The binder covered a patch of strands and loops on the small subunit of assimilatory nitrite reductase (NAD(P)H) from Pseudomonadota, where hydrophobic side chains lay among arginines and exposed backbone.

Target sequence: MKDWTAVCSLDELPRLGARRVARARGMPVALFRTGDDRVFALLDRCPHKGGPLSQGIVYGDGVACPLHNQTISLADGHARAPDEGCTPTFACKLEDGRVWLDAEELAAKALDLQAPVAGPCAKAQA

Starting minibinder, 82 residues: GNLILERLPYKDQFVLLNEREKNGKKEKYVQHVGEEDGNYMLVPVPVSKIPPEDLKYYQENYEKYKNDPEVQKMAKIIEKLQ

A model of the two together, with the target as the first chain:
Amino acid sequence: MKDWTAVCSLDELPRLGARRVARARGMPVALFRTGDDRVFALLDRCPHKGGPLSQGIVYGDGVACPLHNQTISLADGHARAPDEGCTPTFACKLEDGRVWLDAEELAAKALDLQAPVAGPCAKAQA
Amino acid sequence: GNLILERLPYKDQFVLLNEREKNGKKEKYVQHVGEEDGNYMLVPVPVSKIPPEDLKYYQENYEKYKNDPEVQKMAKIIEKLQ
């Protein structure tokens, strides 16, 4: 069973926007809301030069990085072709009008500056 | 838990609607107006890449905040840097 922690209500998350979630330890998490009210969470760091994805432009199911105009897919944290790179995702759900994050990931995932991957990302093998 | 949801100024949703010439063709794009640690966020996204419903929301948001003094100040700084 995942242990979930409540972060905010959906209303506290701007449509086509993001909020930064500061952690006691580790890099901040960017929490996103799409135009059709899906929620996603990524490390708040673009894989290339570490730009804050929470300050990017959300459109469709991606976010444009504020420093280099690369679009990162919100669902898997991968840069869209032809760009490469990925950033860690955090398990995120909308339930009962509230946005929840995986508590174990918040405590342990992406605690240092090496968490983003600037080069090719691992993909599911065929 | 010990999480801090950082407040969002309305600026995080504000975008400029601008036009540029690229490869001999005029291109409309949206551009975020923001600042972090003294750095300005100037990333154009072509309107053609934006789903129509998302673009409508951005246009409405621009109309809502365009006359806010803080938004106008940031927009002028960004124009100067382009």

The binder's N-terminal loop ran along target R19 to A22. Its second and third strands faced target P52, I57 and P66, while a further loop and its first helix met target L16, Y59 and G60. All structures and binding outcomes here were predicted from modeled complexes, not measured. Each design added mutations to the parent sequence, meaning the best one up to that point.

## Design 1

In terms of predicted binding, L5V+P51M+Y58F was a large step backward. No reliable complex emerged, so the new contacts were unknown. In the parent sequence, L5 had rested against target C8 and R19, and P51 against target Y59 and G60. Y58 had hydrogen-bonded to the backbone of target L16 and V58, and phenylalanine lacks its hydroxyl.

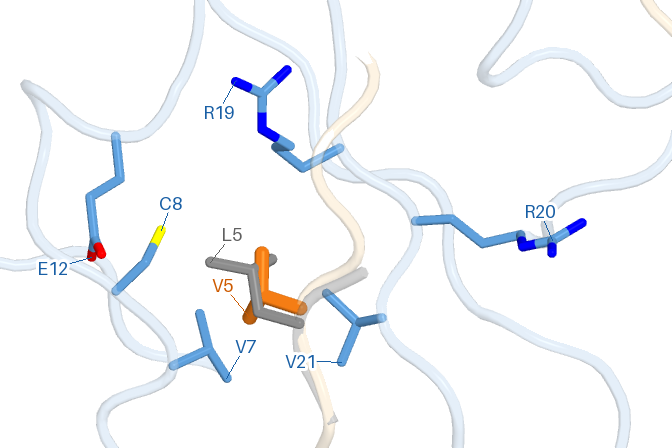
L5V near target C8 and R19, with the old side chain gray, the new one orange and target residues blue. Only one of the repeated predictions is pictured each time, with dashes for its possible hydrogen bonds; only those that persist from model to model count as bonds in the text.

## Design 2

With L8F+E36H+D54Y, predicted affinity worsened sharply. Again the binder could not be placed with confidence. The mutations enlarged L8, which had lain against target P14 and R19, and removed two carboxylates: E36 had paired with target R20, and D54 had hydrogen-bonded to the backbone of target G60.

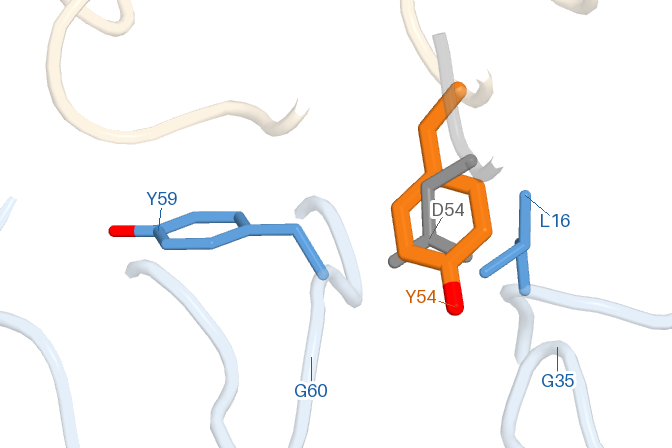
D54Y near target L16, Y59 and G60.

## Design 3

Carrying M41T+P44Q, the binder was predicted to bind better than the parent sequence. On the third strand, methionine had spread across target P52, Q55 and P66; the shorter, polar threonine hydrogen-bonded to the P66 backbone and touched target L67. Q44 kept proline's backbone bond to target N69 and may have suited a strand better. Binder E35 gained a backbone bond to target Q55, though E36 lost its salt bridge. Both mutations were carried forward.

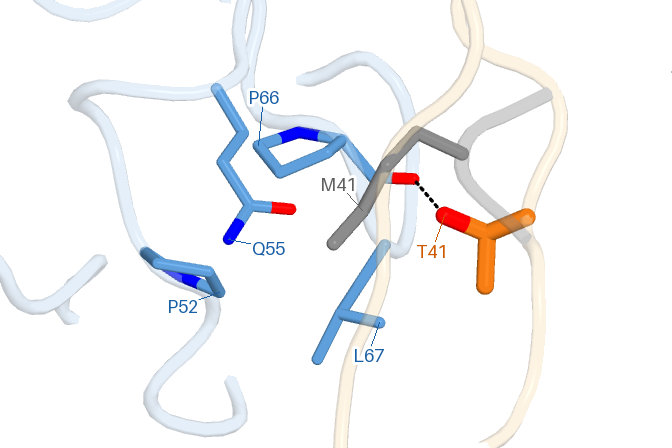
M41T among target P52, Q55, P66 and L67.

## Design 4

I4V+E35Q+L42I amounted to a neutral change in predicted binding. V4 kept the backbone pairing with target A22, which need not depend on the side chain. Position 35 lost its bond to target Q55 while I42 gained a backbone bond to target N69, perhaps an even trade. The parent sequence stayed.

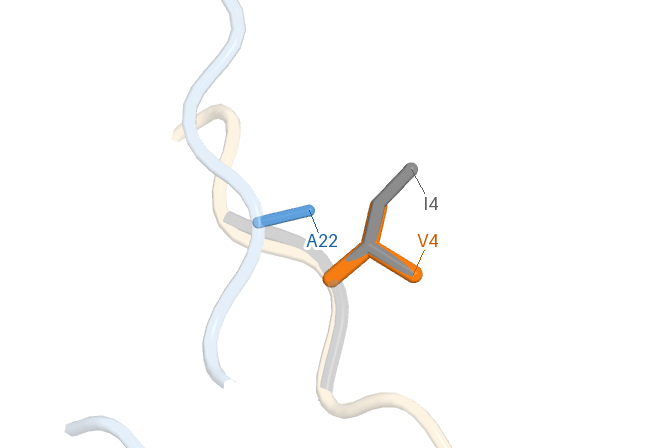
I4V beside target A22.

## Design 5

For the N2V+E6N+I50P variant, predicted affinity declined. E6 had paired backbone to backbone with target R20, whereas N6 only leaned against target R19. Binder L3, L5 and L8 also shed contacts, suggesting a loosened N-terminal loop. Position 2 remained marginal, and P50 still met target Y59.

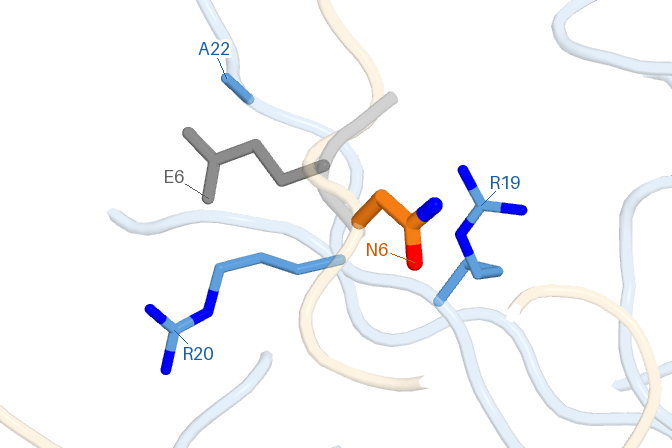
E6N near target R19, R20 and A22.

## Design 6

In terms of predicted binding, E36Q+V45A was neither a gain nor a loss. Q36 settled against target L67, which glutamate had only grazed, while the smaller A45 kept target Y59 but no longer reached I57. These shifts may have offset each other. Binder T41 lost its hydrogen bond without an evident net cost, and neither mutation was kept.

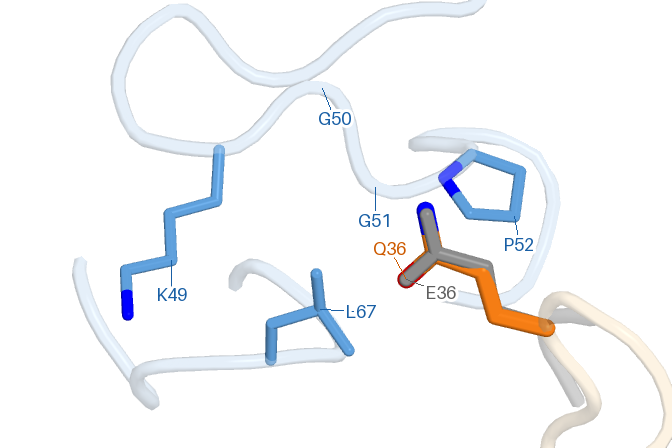
E36Q near target G50, P52 and L67.

## Design 7

D54F+Y58W worsened predicted affinity severely. Modeling gave no trustworthy complex. Both helix residues had combined contact with target L16 and hydrogen bonding to the target backbone. Larger rings lacking the original polar groups plausibly fitted this spot poorly, though their effects could not be separated.

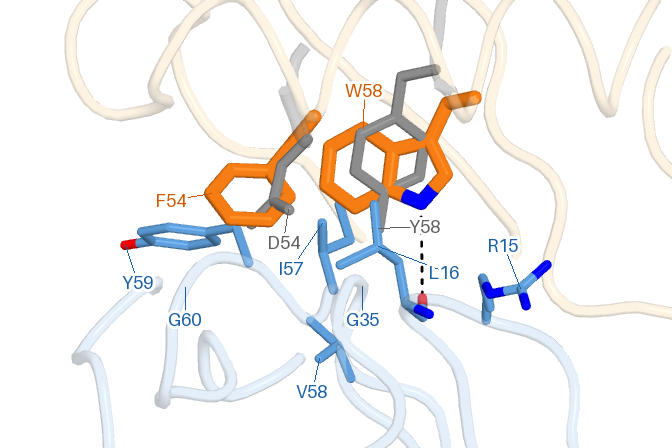
D54F+Y58W near target L16, I57, V58 and G60.

## Design 8

Carrying H32M+P51Q, the binder was expected to bind worse than the parent sequence. M32 touched target I57 as histidine had. Q51, however, left target Y59 and only brushed G60, so losing proline's compact ring was the likelier cause. Binder V43 also slipped off target A64.

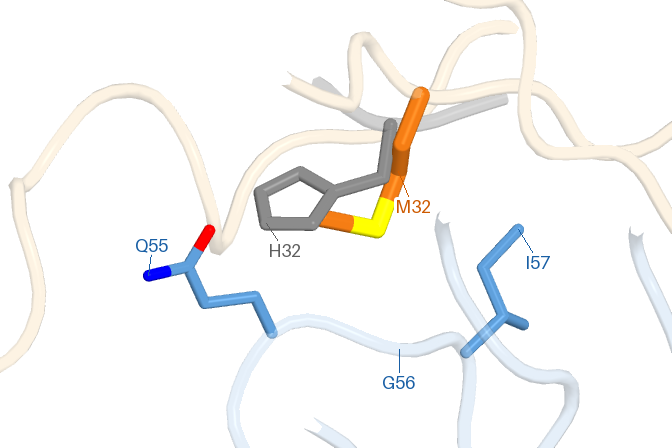
H32M near target Q55, G56 and I57.

## Design 9

The prediction for N2T+L8M was a neutral change. T2 turned a glancing contact into backbone pairing with target A24. Position 8 moved from target A18 and S54 to R19, and binder D12 lost its salt bridge to that arginine. The loop seemed to rearrange without benefit, and the parent sequence stayed.

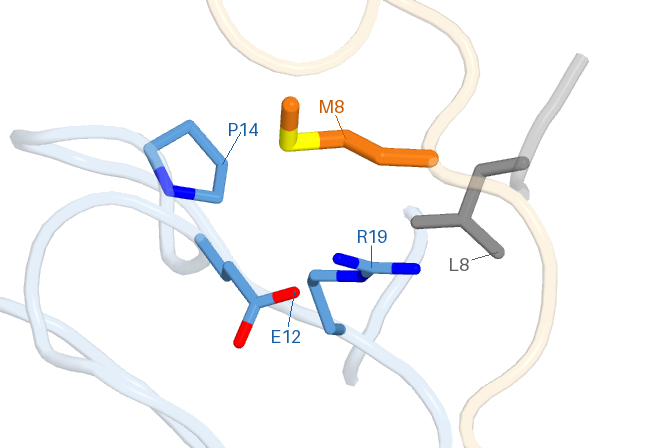
L8M near target E12, P14 and R19, with the old binder laid onto the new pose.

## Design 10

For the L3W+D12Y+Q44L variant, predicted affinity held steady. W3 kept target V21 and L106 and exchanged R23 for A6 and V7, but neighboring binder L5 lost contacts. Y12 gave up aspartate's salt bridge to target R19 and found no lasting partner. L44 preserved the backbone bond to target N69. None was carried forward.

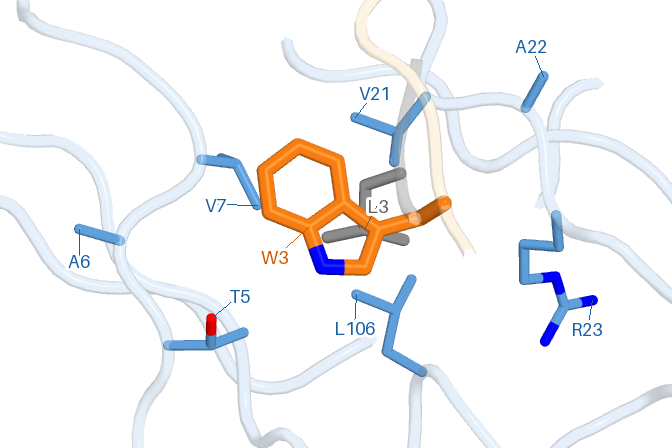
L3W among target A6, V7, V21, R23 and L106.

## Design 11

In terms of predicted binding, L5F+V43E was a step backward. V43 had nestled against target I57, A64 and P66, whereas glutamate retained only P66, probably because a charge suited this nonpolar patch poorly. Nearby binder T41 and E35 lost their hydrogen bonds. F5 kept target C8 and R19 but lost E12.

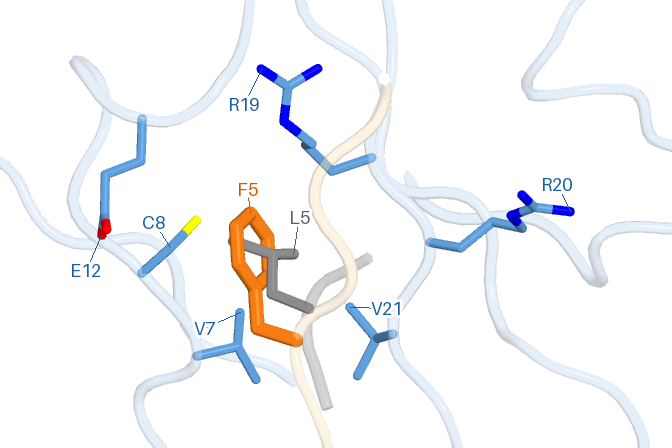
L5F near target C8, E12 and R19.

## Design 12

With K49Y+Y57W, predicted affinity was maintained. Binder position 49 only skimmed target Y59 with either side chain. W57 lay against target R15 and L16 just as tyrosine had, suggesting that either aromatic ring could serve. The parent sequence stayed.

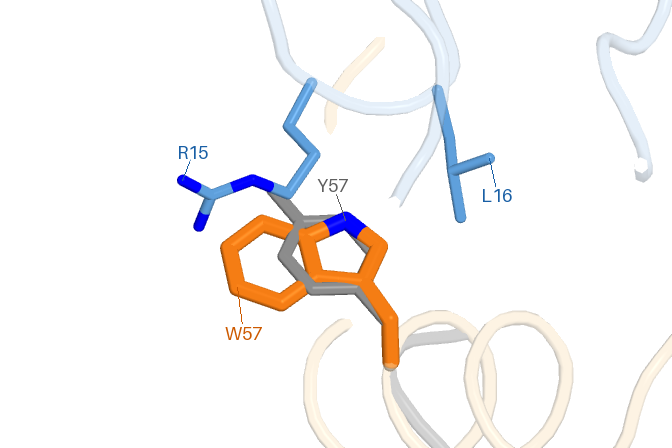
Y57W beside target R15 and L16.

## Design 13

Carrying L3Q+Q13R, the binder was predicted to bind like the parent sequence. Polar Q3 largely withdrew from target V21 and L106, and previously unengaged position 13 scarcely reached target P14. Binder L5 and D12 also lost their contacts with target R19. The contacts did not explain why these losses were tolerated, and neither mutation was kept.

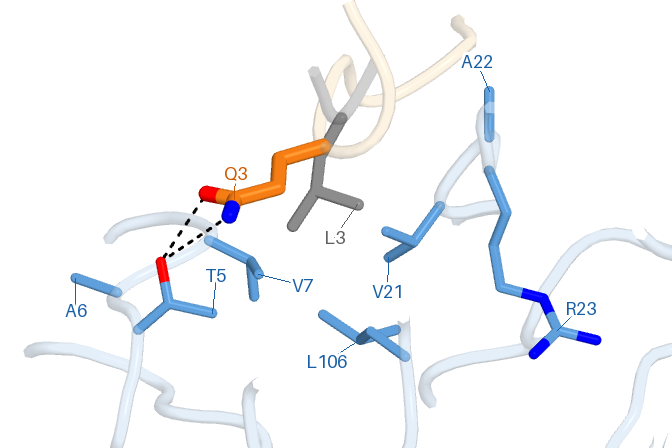
L3Q near target V21, A22, R23 and L106.

## Design 14

Q13M+V43Y+Y58I came out as a neutral change in the prediction. Y43 stretched across target Q55 to I57, C65 and P66, and hydrogen-bonded to the backbone of target P52. Binder K11 and E36 gained polar contacts too. These gains may have compensated for I58, which lost tyrosine's hydrogen bonds, and for bonds lost at binder T41 and Q44. M13 made no lasting contact. The parent sequence stayed.

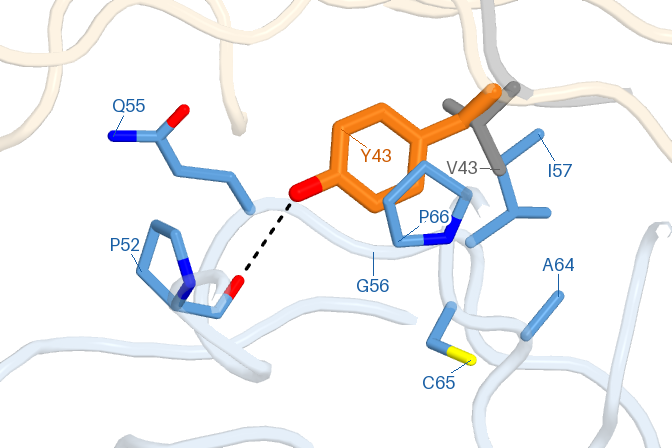
V43Y among target P52, Q55, I57 and P66.

## Design 15

For the Q13E+E36Y+V45I variant, predicted affinity improved. Y36 lay against target P52 and L67, nonpolar surfaces suited to a ring, which glutamate had left mostly uncovered. The longer I45 added target A64 to valine's contacts with I57 and Y59. E13 hardly touched target P14, but adjacent binder D12 gained a hydrogen bond to the backbone of target A18. Better nonpolar coverage plausibly helped, though no mutation was isolated. All three were carried forward.

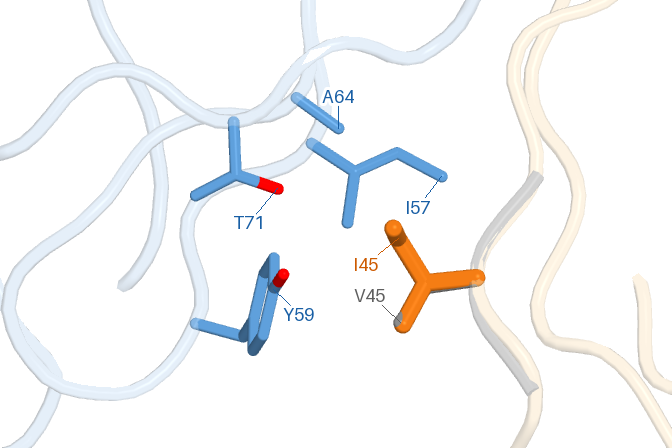
V45I near target I57, Y59, A64 and T71.

## Design 16

In terms of predicted binding, Y36W+T41V+I50V was a step backward from the new parent sequence. W36 covered more surface, adding target G50 and G51. However, V41 lacked the hydroxyl to bond with the backbone of target P66, and the shorter V50 nearly lost target Y59. Either loss may have contributed.

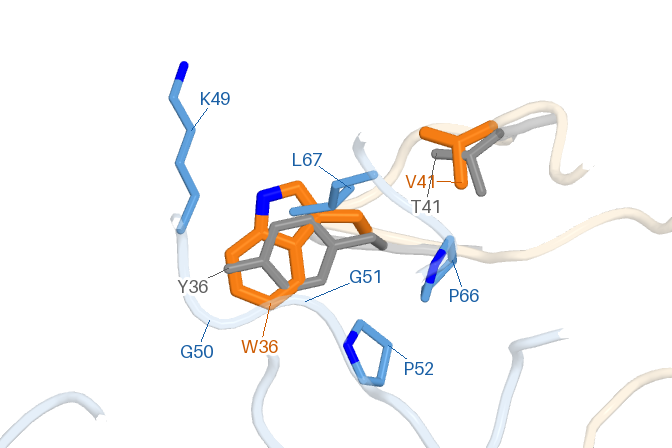
Y36W+T41V near target G50, P52, P66 and L67.

## Design 17

With E6W+Q44M, predicted affinity worsened greatly. Both positions kept their backbone bonds, but W6 could not replace the salt bridge E6 made with target R20 in this parent sequence. Binder R7 also came close to the like-charged target R19. Since leucine had been tolerated at position 44, losing the acid was the more plausible cause.

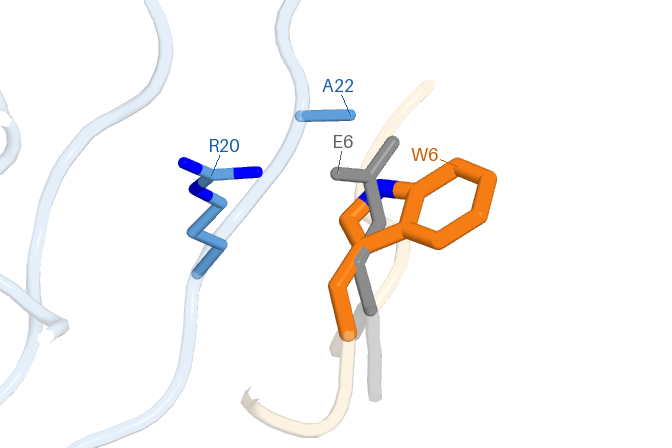
E6W beside target R20 and A22.

## Design 18

Carrying D12I+Y36D+K49R, the binder was predicted to bind far worse than the parent sequence. I12 abandoned target P14, G17, A18 and R19, while D36 lost target P52 and only grazed L67. R49 remained peripheral. D12Y had been tolerated before the A18 bond formed, so the drop might have reflected that newer bond, the missing ring at position 36, or both.

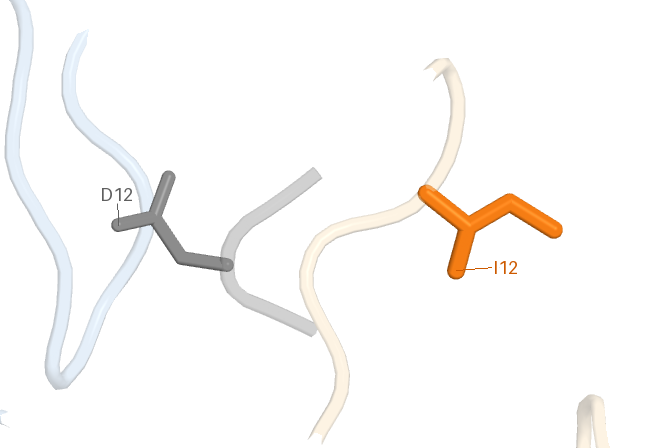
D12I, with the old binder laid onto the new pose and no target residue close enough to draw.

## Design 19

The prediction for E13L+P51A+Y58K was a major setback. L13 made firmer contact with target P14, but A51 lost target Y59 and G60. K58 kept the backbone bond to target L16 while losing the bond to V58 and the contact with I57. The helix and its preceding loop had probably been loosened together.

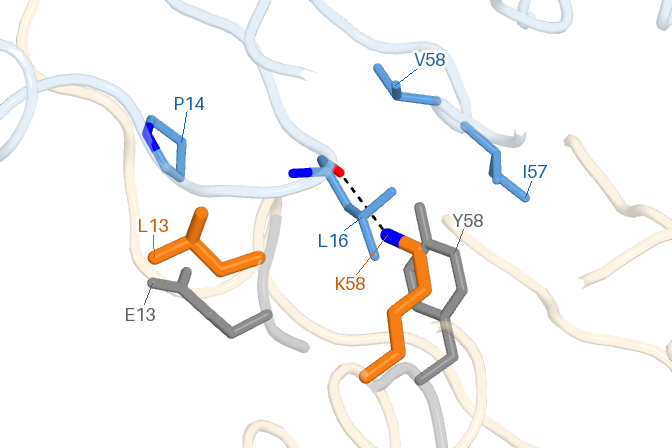
Y58K+E13L near target P14, L16, I57 and V58.

## What this target wants

Design 15 was the best overall. It carried Q13E+E36Y+M41T+P44Q+V45I relative to the start and was predicted to bind far better, with a confidently modeled interface.

Final sequence: GNLILERLPYKDEFVLLNEREKNGKKEKYVQHVGEYDGNYTLVQIPVSKIPPEDLKYYQENYEKYKNDPEVQKMAKIIEKLQ

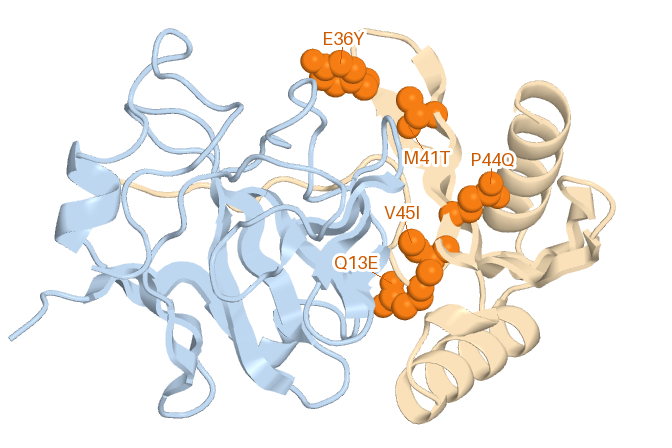
The whole final complex, with the target pale blue, the binder pale orange and side chains that differ from the start as orange spheres.

Because mutations came in groups, preferences at single positions remained inferences. On the binder's strands, the predictions favored tyrosine at 36 over target P52 and L67, threonine at 41 beside the target P66 backbone, and uncharged residues such as V43 and I45 over target I57 and A64. Positions 4 and 44 bonded through their backbones and tolerated some variation.

Along the N-terminal loop, the predictions favored keeping L5 and the acid E6 opposite target R19 and R20, with less consistent support for D12. Around target L16 and V58 to G60, they favored I50, P51, D54, an aromatic residue at 57 and Y58. Every design replacing P51 or D54 lost predicted affinity, and replacing Y58 was tolerated only in the design containing V43Y.

The changes to avoid, on these predictions, were a charge at 43, a short acid at 36, loss of the acid at 6, and bulky rings in place of the helix's hydrogen-bonding D54 and Y58.